# Side-chain swaps in a minibinder against an Actinomyces UPF0033 protein

The starting design is a 76-residue minibinder that lays two helices against a UPF0033 domain-containing protein from Actinomyces. All the structures and outcomes described here are computed, and none has been measured in an experiment.

The target, possibly one domain of the full protein: MRTVLETTGQVCPFPVIEAEEAMEDLDIGDELVIGFDCTQGTQSLPAWAADNGYTVTEFERTGDAAWTITVRK

The starting design: SLSIEERIDAATPLIIKFKRALREGGGRLLPGSRFTRADHAELVSLLEQIVDYYRERDRRAYDQLRAVLDEVRANQ

In silico complex, binder last:
Amino acid sequence: MRTVLETTGQVCPFPVIEAEEAMEDLDIGDELVIGFDCTQGTQSLPAWAADNGYTVTEFERTGDAAWTITVRK
Amino acid sequence: SLSIEERIDAATPLIIKFKRALREGGGRLLPGSRFTRADHAELVSLLEQIVDYYRERDRRAYDQLRAVLDEVRANQ
Repeated sequence: MRTVLETTGQVCPFPVIEAEEAMEDLDIGDELVIGFDCTQGTQSLPAWAADNGYTVTEFERTGDAAWTITVRK
Repeated sequence: SLSIEERIDAATPLIIKFKRALREGGGRLLPGSRFTRADHAELVSLLEQIVDYYRERDRRAYDQLRAVLDEVRANQ
């Protein structure tokens, strides 16, 4: 199951915070698609995923300072 | 002395821990919560520094992080 979390407009560290909250409601094997535009998130979201044993399955730039990262629980 | 990025990185797990503890306690910090007094003191200190850094630099960051600081201060 894929859930989309749009965090554009939120400053760091809020994309990570919201992603962690969203993961609490997901099952193992589900994917969370996170849209964000805070530059530090390009480092903090992968680090957060690794710290929790989640897998980054997609990571792409979607605009000048915007990205999407997909994380599987 | 930590950079702003390092302060944000240090605060992030504490904010997550705080919000999880509130959710587990139905909107309040319960006795025996994993979010300790030491965690609370450290998070307040980090957030005060981050908020102070953004006060005259980034109104959006200031507003959003000040809201977190206010919430943490209200829940001791």

Binder helix 1 follows a target helix. Its I8, T12, I15 and I16 cover a hydrophobic strip formed by target P13, V16 and I17, while its R20 and R23 make salt bridges to an acidic patch of target E20, E24 and D25. Near the binder's N terminus, E5 and D9 hydrogen-bond to target Q40. Binder helix 3 uses R60, A61, Q64, L65 and V68 to engage the target loop around G9 and V11 and the nearby ring of target F14.

Each step makes one or two swaps in the parent, meaning the best design so far. Swaps are always in the binder.

## Step 1: Q64S

Binder Q64, on helix 3, hydrogen-bonds to the backbone of target G9 and V11 and rests against V11 and F14. With serine in its place, computed binding is about the same.

S64 keeps only the contact with target F14. The glutamine's hydrogen bonds may bring little net gain, since the same groups could otherwise bond to water. The starting design remains the parent.

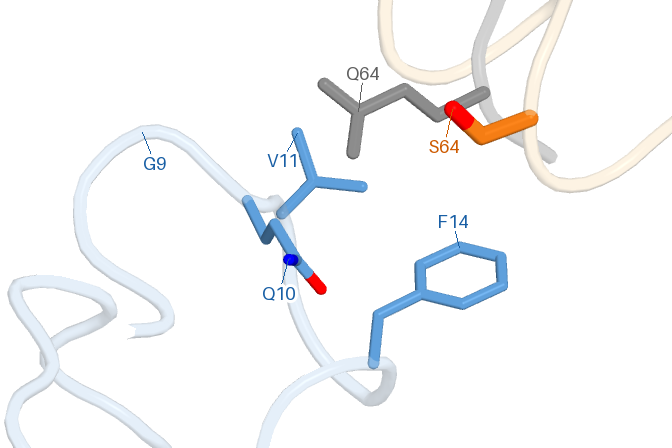
Q64S beside target G9, Q10, V11 and F14, with the old side chain in gray, the new one in orange and target residues in blue. Each close-up shows one of several predicted models, with close polar atoms joined by dashes; the text follows the consensus of the predictions, so the two can differ.

## Step 2: I8L/Q64I

Leucine replaces I8, which touches target P13 from helix 1, and isoleucine replaces Q64 against the target loop. Computed binding goes down sharply, and both swaps are dropped.

The binder cannot be placed reliably, so there are no new contacts to read. A branched, nonpolar residue may sit poorly against the loop's backbone, but this step cannot separate the two swaps.

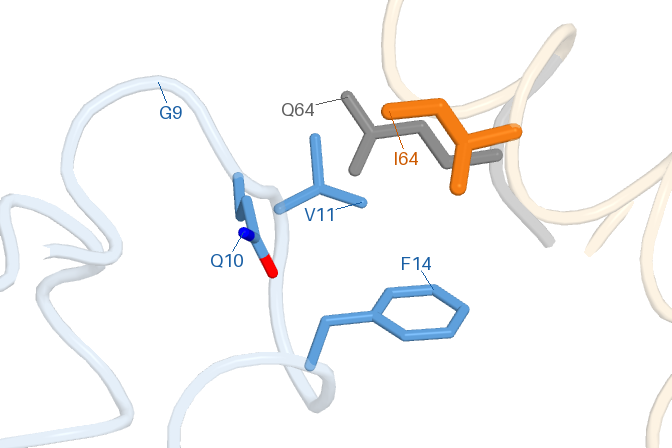
The Q64I swap with target G9, Q10, V11 and F14.

## Step 3: I16H

Binder I16 lies on helix 1, against target I17 and E20. Histidine here is predicted to diminish binding greatly, so the parent keeps isoleucine.

Again no dependable bound arrangement emerges. A plausible reading is that a rigid, polar ring is a poor substitute for an aliphatic side chain next to target I17.

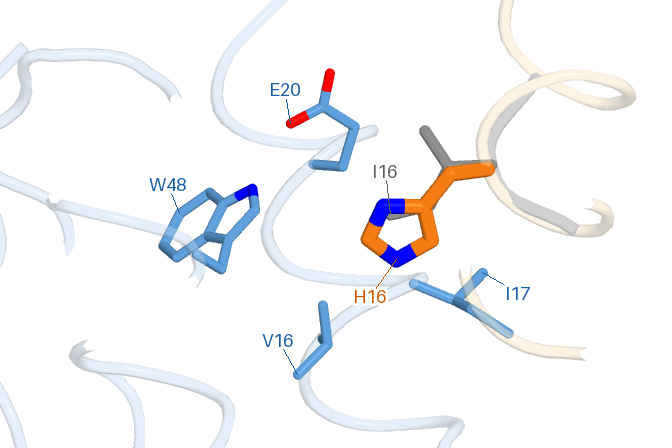
I16H among target V16, I17, E20 and W48.

## Step 4: I8L

The leucine swap now comes alone, at the position where I8 meets target P13. Computed binding goes down, and the parent is unchanged.

L8 still reaches target P13, but binder E5 and D9 each lose a contact with target Q40, and binder T12 leaves target V16. Moving the side chain's branch point may shift how helix 1 sits. The drop is smaller than in step 2, which suggests that Q64I adds harm in that pair.

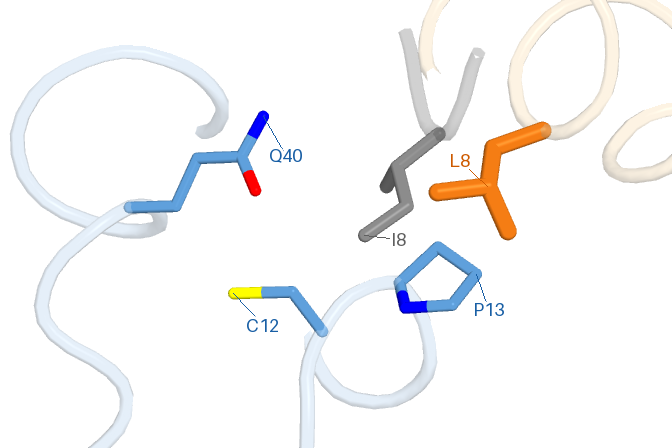
I8L near target C12, P13 and Q40.

## Step 5: R23P/A61R

Binder R23, on helix 1, forms salt bridges with target E24 and D25, while A61, on helix 3, sits against target V11. Swapping them to proline and arginine sends computed binding far down, and neither is kept.

The modelled complex is too uncertain to interpret, and either swap could be responsible. Proline removes a positive charge and lacks the backbone NH that a helix uses for hydrogen bonding. Arginine needs much more room than alanine.

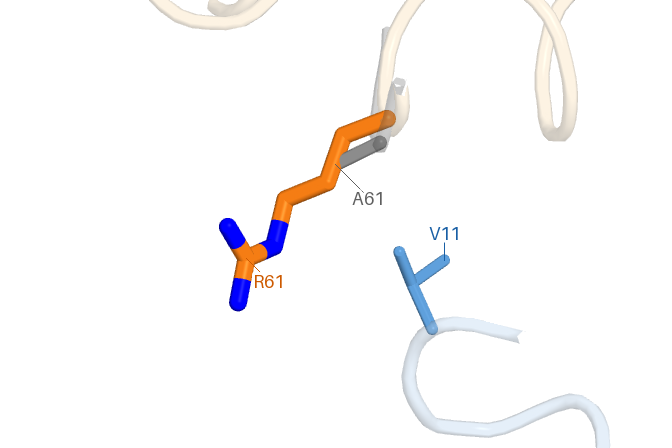
The A61R swap next to target V11.

## Step 6: L65F

Binder L65 contacts target F14 from helix 3. Phenylalanine at this position is predicted to boost binding, and the L65F design becomes the parent.

F65 touches both P13 and F14 of the target. Binder T12 trades target V16 for I17, binder Q64 gains target Q10, and two contacts with target Q40 disappear. The broad aromatic ring probably covers the hydrophobic patch more fully than leucine does. Step 4 loses the same contacts with the opposite outcome, so those losses alone do not decide either result.

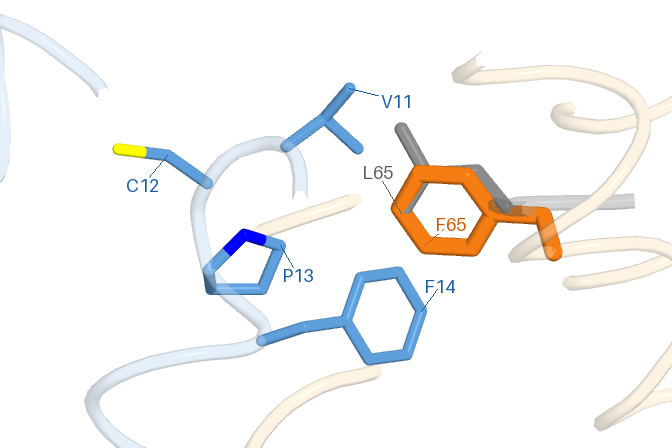
L65F with target V11, C12, P13 and F14.

## Step 7: E56T

Binder E56 sits in a loop and has no lasting contact with the target. When it becomes threonine, computed binding goes down, so E56 stays.

T56 is also out of contact. Elsewhere, binder T12 loses target P13 and binder A61 loses target V11, while binder K19 gains target E21. The loop may influence how the helices sit, but the contacts offer no direct explanation.

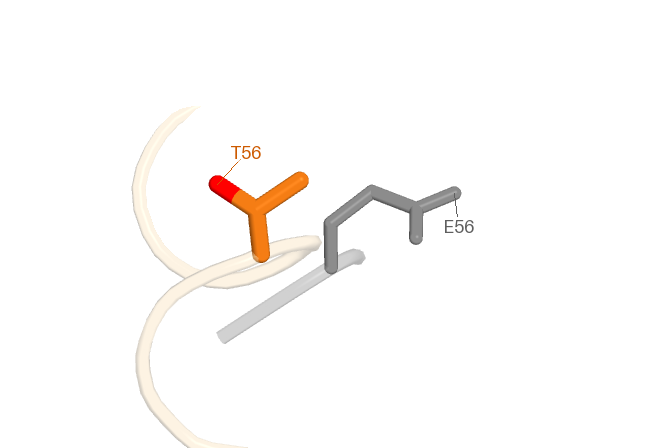
E56T, with no target residue close enough to be drawn.

## Step 8: I16R/R23P

Both swaps fall on helix 1, where I16 touches target I17 and E20, and R23 pairs with target E24 and D25. Together they are predicted to diminish binding severely, and the parent stands.

R16 forms a salt bridge with target E20 but gives up I17, and P23 holds no stable contact. One new ion pair apparently cannot offset the lost packing, the lost salt bridges and any helix strain. R23P appears in two large drops, though always with a partner, so its own share is unknown.

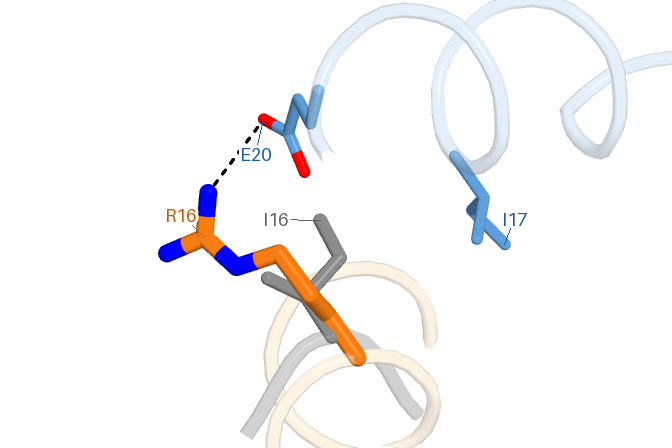
The I16R swap facing target I17 and E20.

## Step 9: R60E/F65I

On helix 3, R60 touches target G9 and hydrogen-bonds to its backbone, while F65 covers target P13 and F14. With glutamate and isoleucine in their places, computed binding goes down. Neither swap is carried forward.

E60 no longer engages the target, and I65 reaches only target F14. Helix 1 picks up contacts with target C12 and Q40, but the two neighboring contacts gained in step 6 vanish. The cost could come from the missing ring, from a new negative charge near an acidic target, or from both.

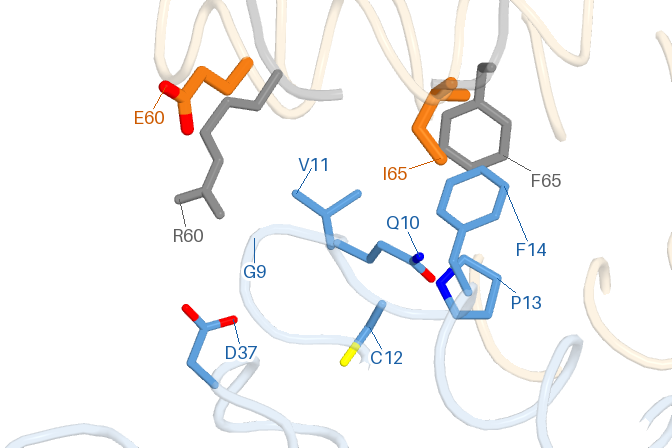
R60E/F65I with target G9 through F14 and D37.

## Step 10: I16M

Methionine replaces I16, the helix 1 residue lying against target I17 and E20. Computed binding goes up, and the parent now carries I16M/L65F.

M16 keeps both contacts and adds target V16. On the other helix, binder R60 regains target V11 and loses its hydrogen bond to target G9. Methionine is long, flexible and nonpolar, which likely lets it spread along the hydrophobic strip in a way that histidine and arginine do not.

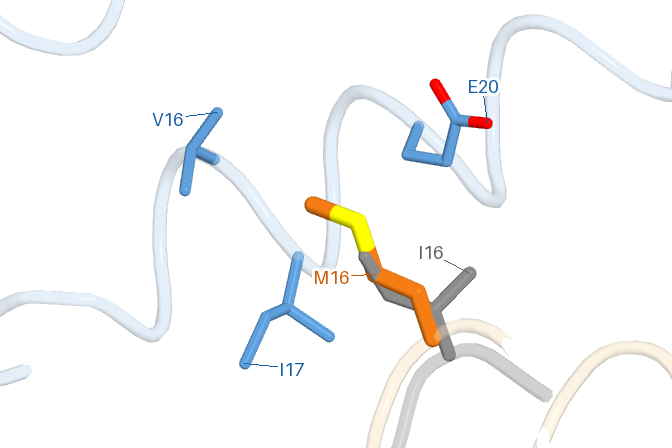
I16M alongside target V16, I17 and E20.

## Step 11: V68Y

Binder V68, farther along helix 3, meets target F14. A swap to tyrosine is predicted to diminish binding by a wide margin and is discarded.

Y68 still touches target F14, binder K19 gains a salt bridge with target E21, and binder R60 recovers its hydrogen bond to target G9. These contacts do not explain the drop. The stiff ring or its hydroxyl may be hard to accommodate here.

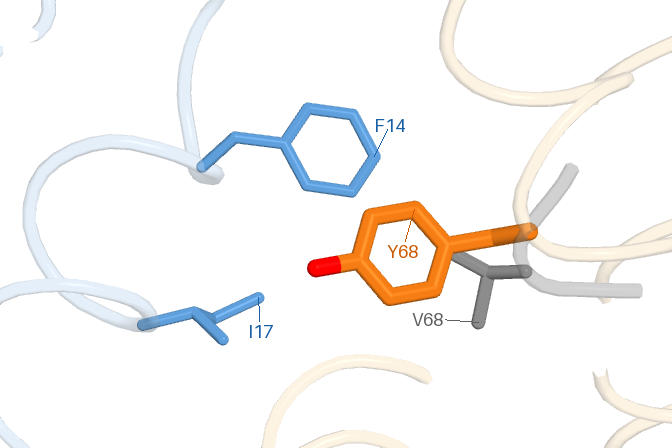
V68Y near target F14 and I17.

## Step 12: V68M/E71K

V68, still against target F14, becomes methionine, and E71, a helix 3 residue with no persistent target contact, becomes lysine. The pair is predicted to boost binding, and both swaps join the parent.

M68 keeps the contact with target F14, and K71 finds no steady partner. Binder K19 leaves target I17 and forms salt bridges with target E18 and E21. Methionine may adapt to F14 more easily than valine or tyrosine, and the charge reversal may suit the acidic target from a distance. Neither swap is tested alone, so the gain belongs to the pair.

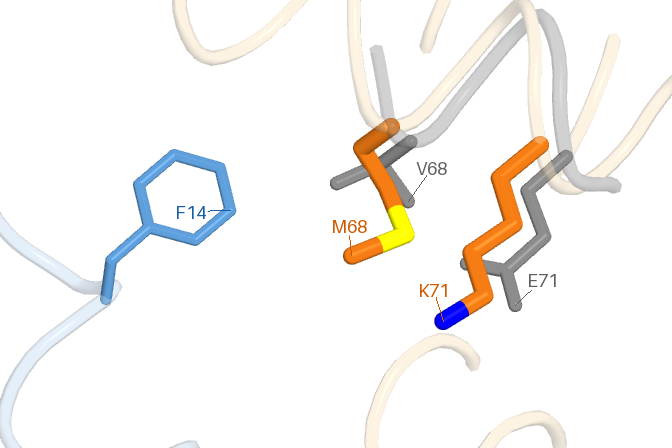
V68M/E71K with target F14.

## Step 13: M16I

This swap returns M16, which spans target V16, I17 and E20, to the original isoleucine. Computed binding goes down, and methionine is retained.

I16 does not reach target V16, and binder T12 loses target P13. The reversal agrees with step 10 in a new background and supports the idea that methionine's reach matters.

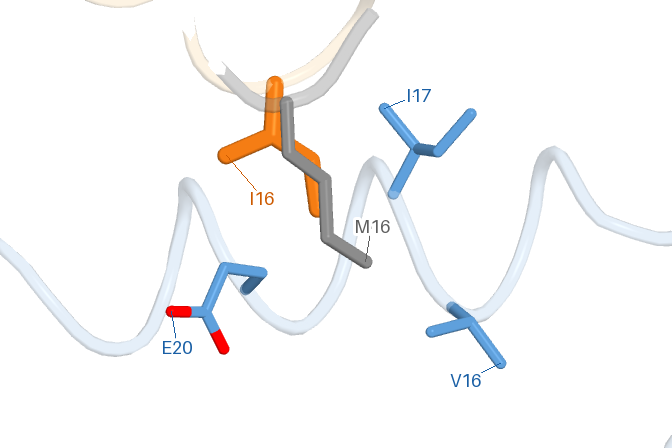
M16I beside target V16, I17 and E20.

## Step 14: Q64H

In this parent, Q64 hydrogen-bonds to the backbone of target G9 and V11 and lies against Q10, V11 and F14. With histidine, computed binding goes down steeply, so glutamine stays.

H64 keeps the packing but makes neither hydrogen bond, and binder A61 loses target V11. Serine gives up the same bonds with no clear cost in step 1, although in an earlier parent. Perhaps a small residue leaves the loop accessible to water, whereas histidine or isoleucine crowds its backbone without bonding to it.

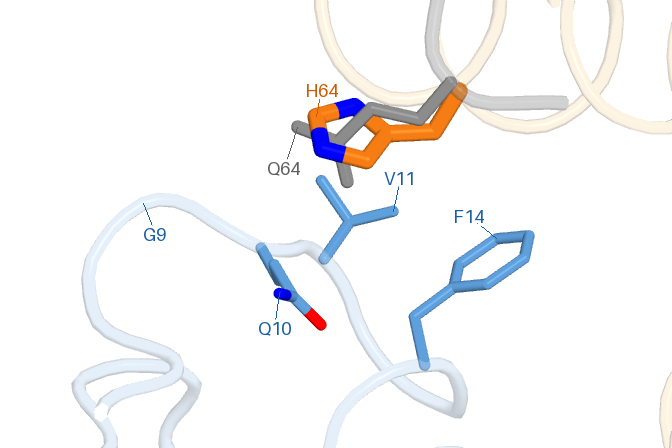
Q64H among target G9, Q10, V11 and F14.

## Step 15: K19H

Binder K19 bridges target E18 and E21 from helix 1. Changing it to histidine is predicted to diminish binding, and the parent keeps lysine.

H19 touches target E21 but forms neither salt bridge. Histidine is shorter and mostly uncharged at neutral pH, which probably makes it a weaker partner for the two glutamates.

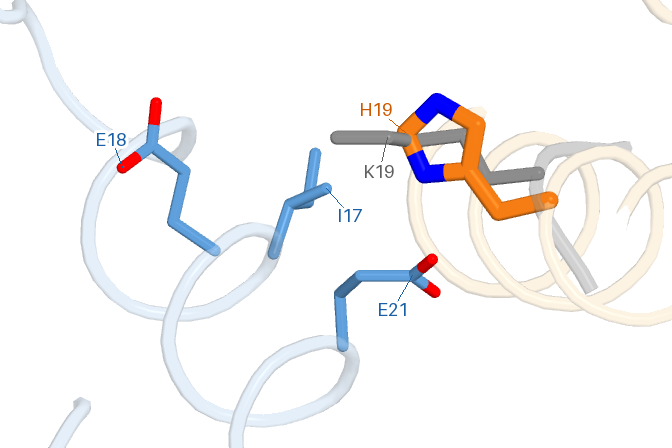
K19H facing target I17, E18 and E21.

## Step 16: E6Q

Binder E6 lies early in helix 1, without a sustained target contact. Glutamine leaves computed binding essentially level, and the parent is not replaced.

Q6 also stays clear of the target. Removing a negative charge therefore seems to bring no automatic benefit, even against an acidic partner.

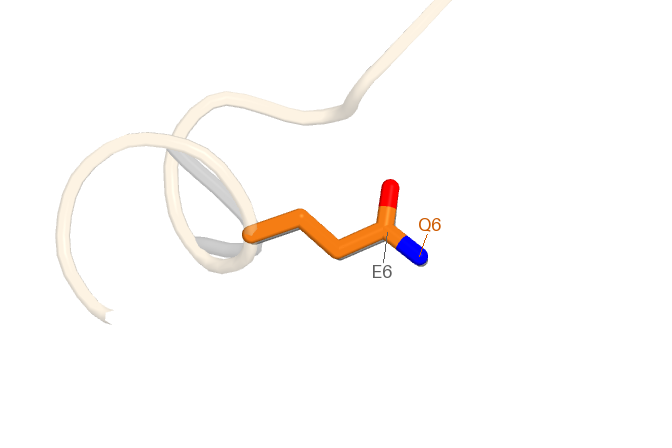
E6Q, with no target residue near enough to appear.

## The design with I16M/L65F/V68M/E71K

The best design overall is the parent made in step 12. From the starting design to this one, computed binding goes up greatly, and the interface is predicted with confidence.

Its sequence: SLSIEERIDAATPLIMKFKRALREGGGRLLPGSRFTRADHAELVSLLEQIVDYYRERDRRAYDQFRAMLDKVRANQ

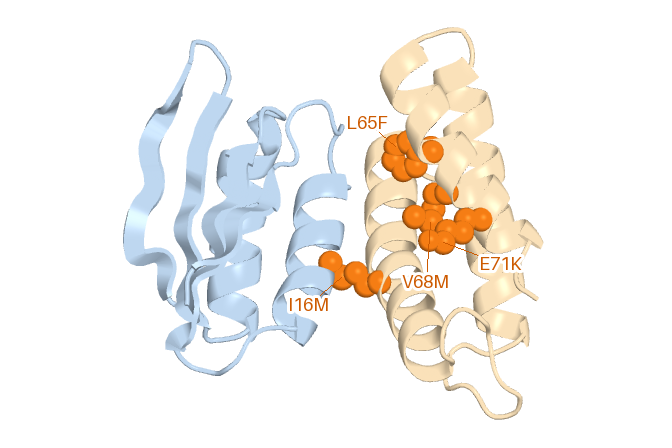
The whole final complex, with the target in pale blue, the binder in pale orange and the side chains of I16M/L65F/V68M/E71K as orange spheres.

## What this target wants from a binder

The predictions favor close nonpolar coverage of target P13, F14, V16 and I17. On binder helix 1, I8, T12 and I15 line this strip, with isoleucine preferred over leucine at 8 and a long, flexible methionine at 16. On helix 3, phenylalanine at 65 spans target P13 and F14. Methionine at binder position 68 is favored in combination with lysine at 71.

Along the target's acidic stretch of E18, E20, E21, E24 and D25, the predictions favor long, positive side chains, supplied by binder K19, R20 and R23. Against the target loop from G9 to V11, the best design keeps R60, A61 and Q64, although serine is tolerated at 64 in the starting design.

The predictions argue against histidine at binder positions 16, 19 and 64, tyrosine at 68, and threonine at 56, even though that loop position lies outside the interface. I16R, R23P, R60E, A61R, Q64I and F65I also call for caution, with less certainty, because each lowers computed binding as part of a pair and is never tried alone.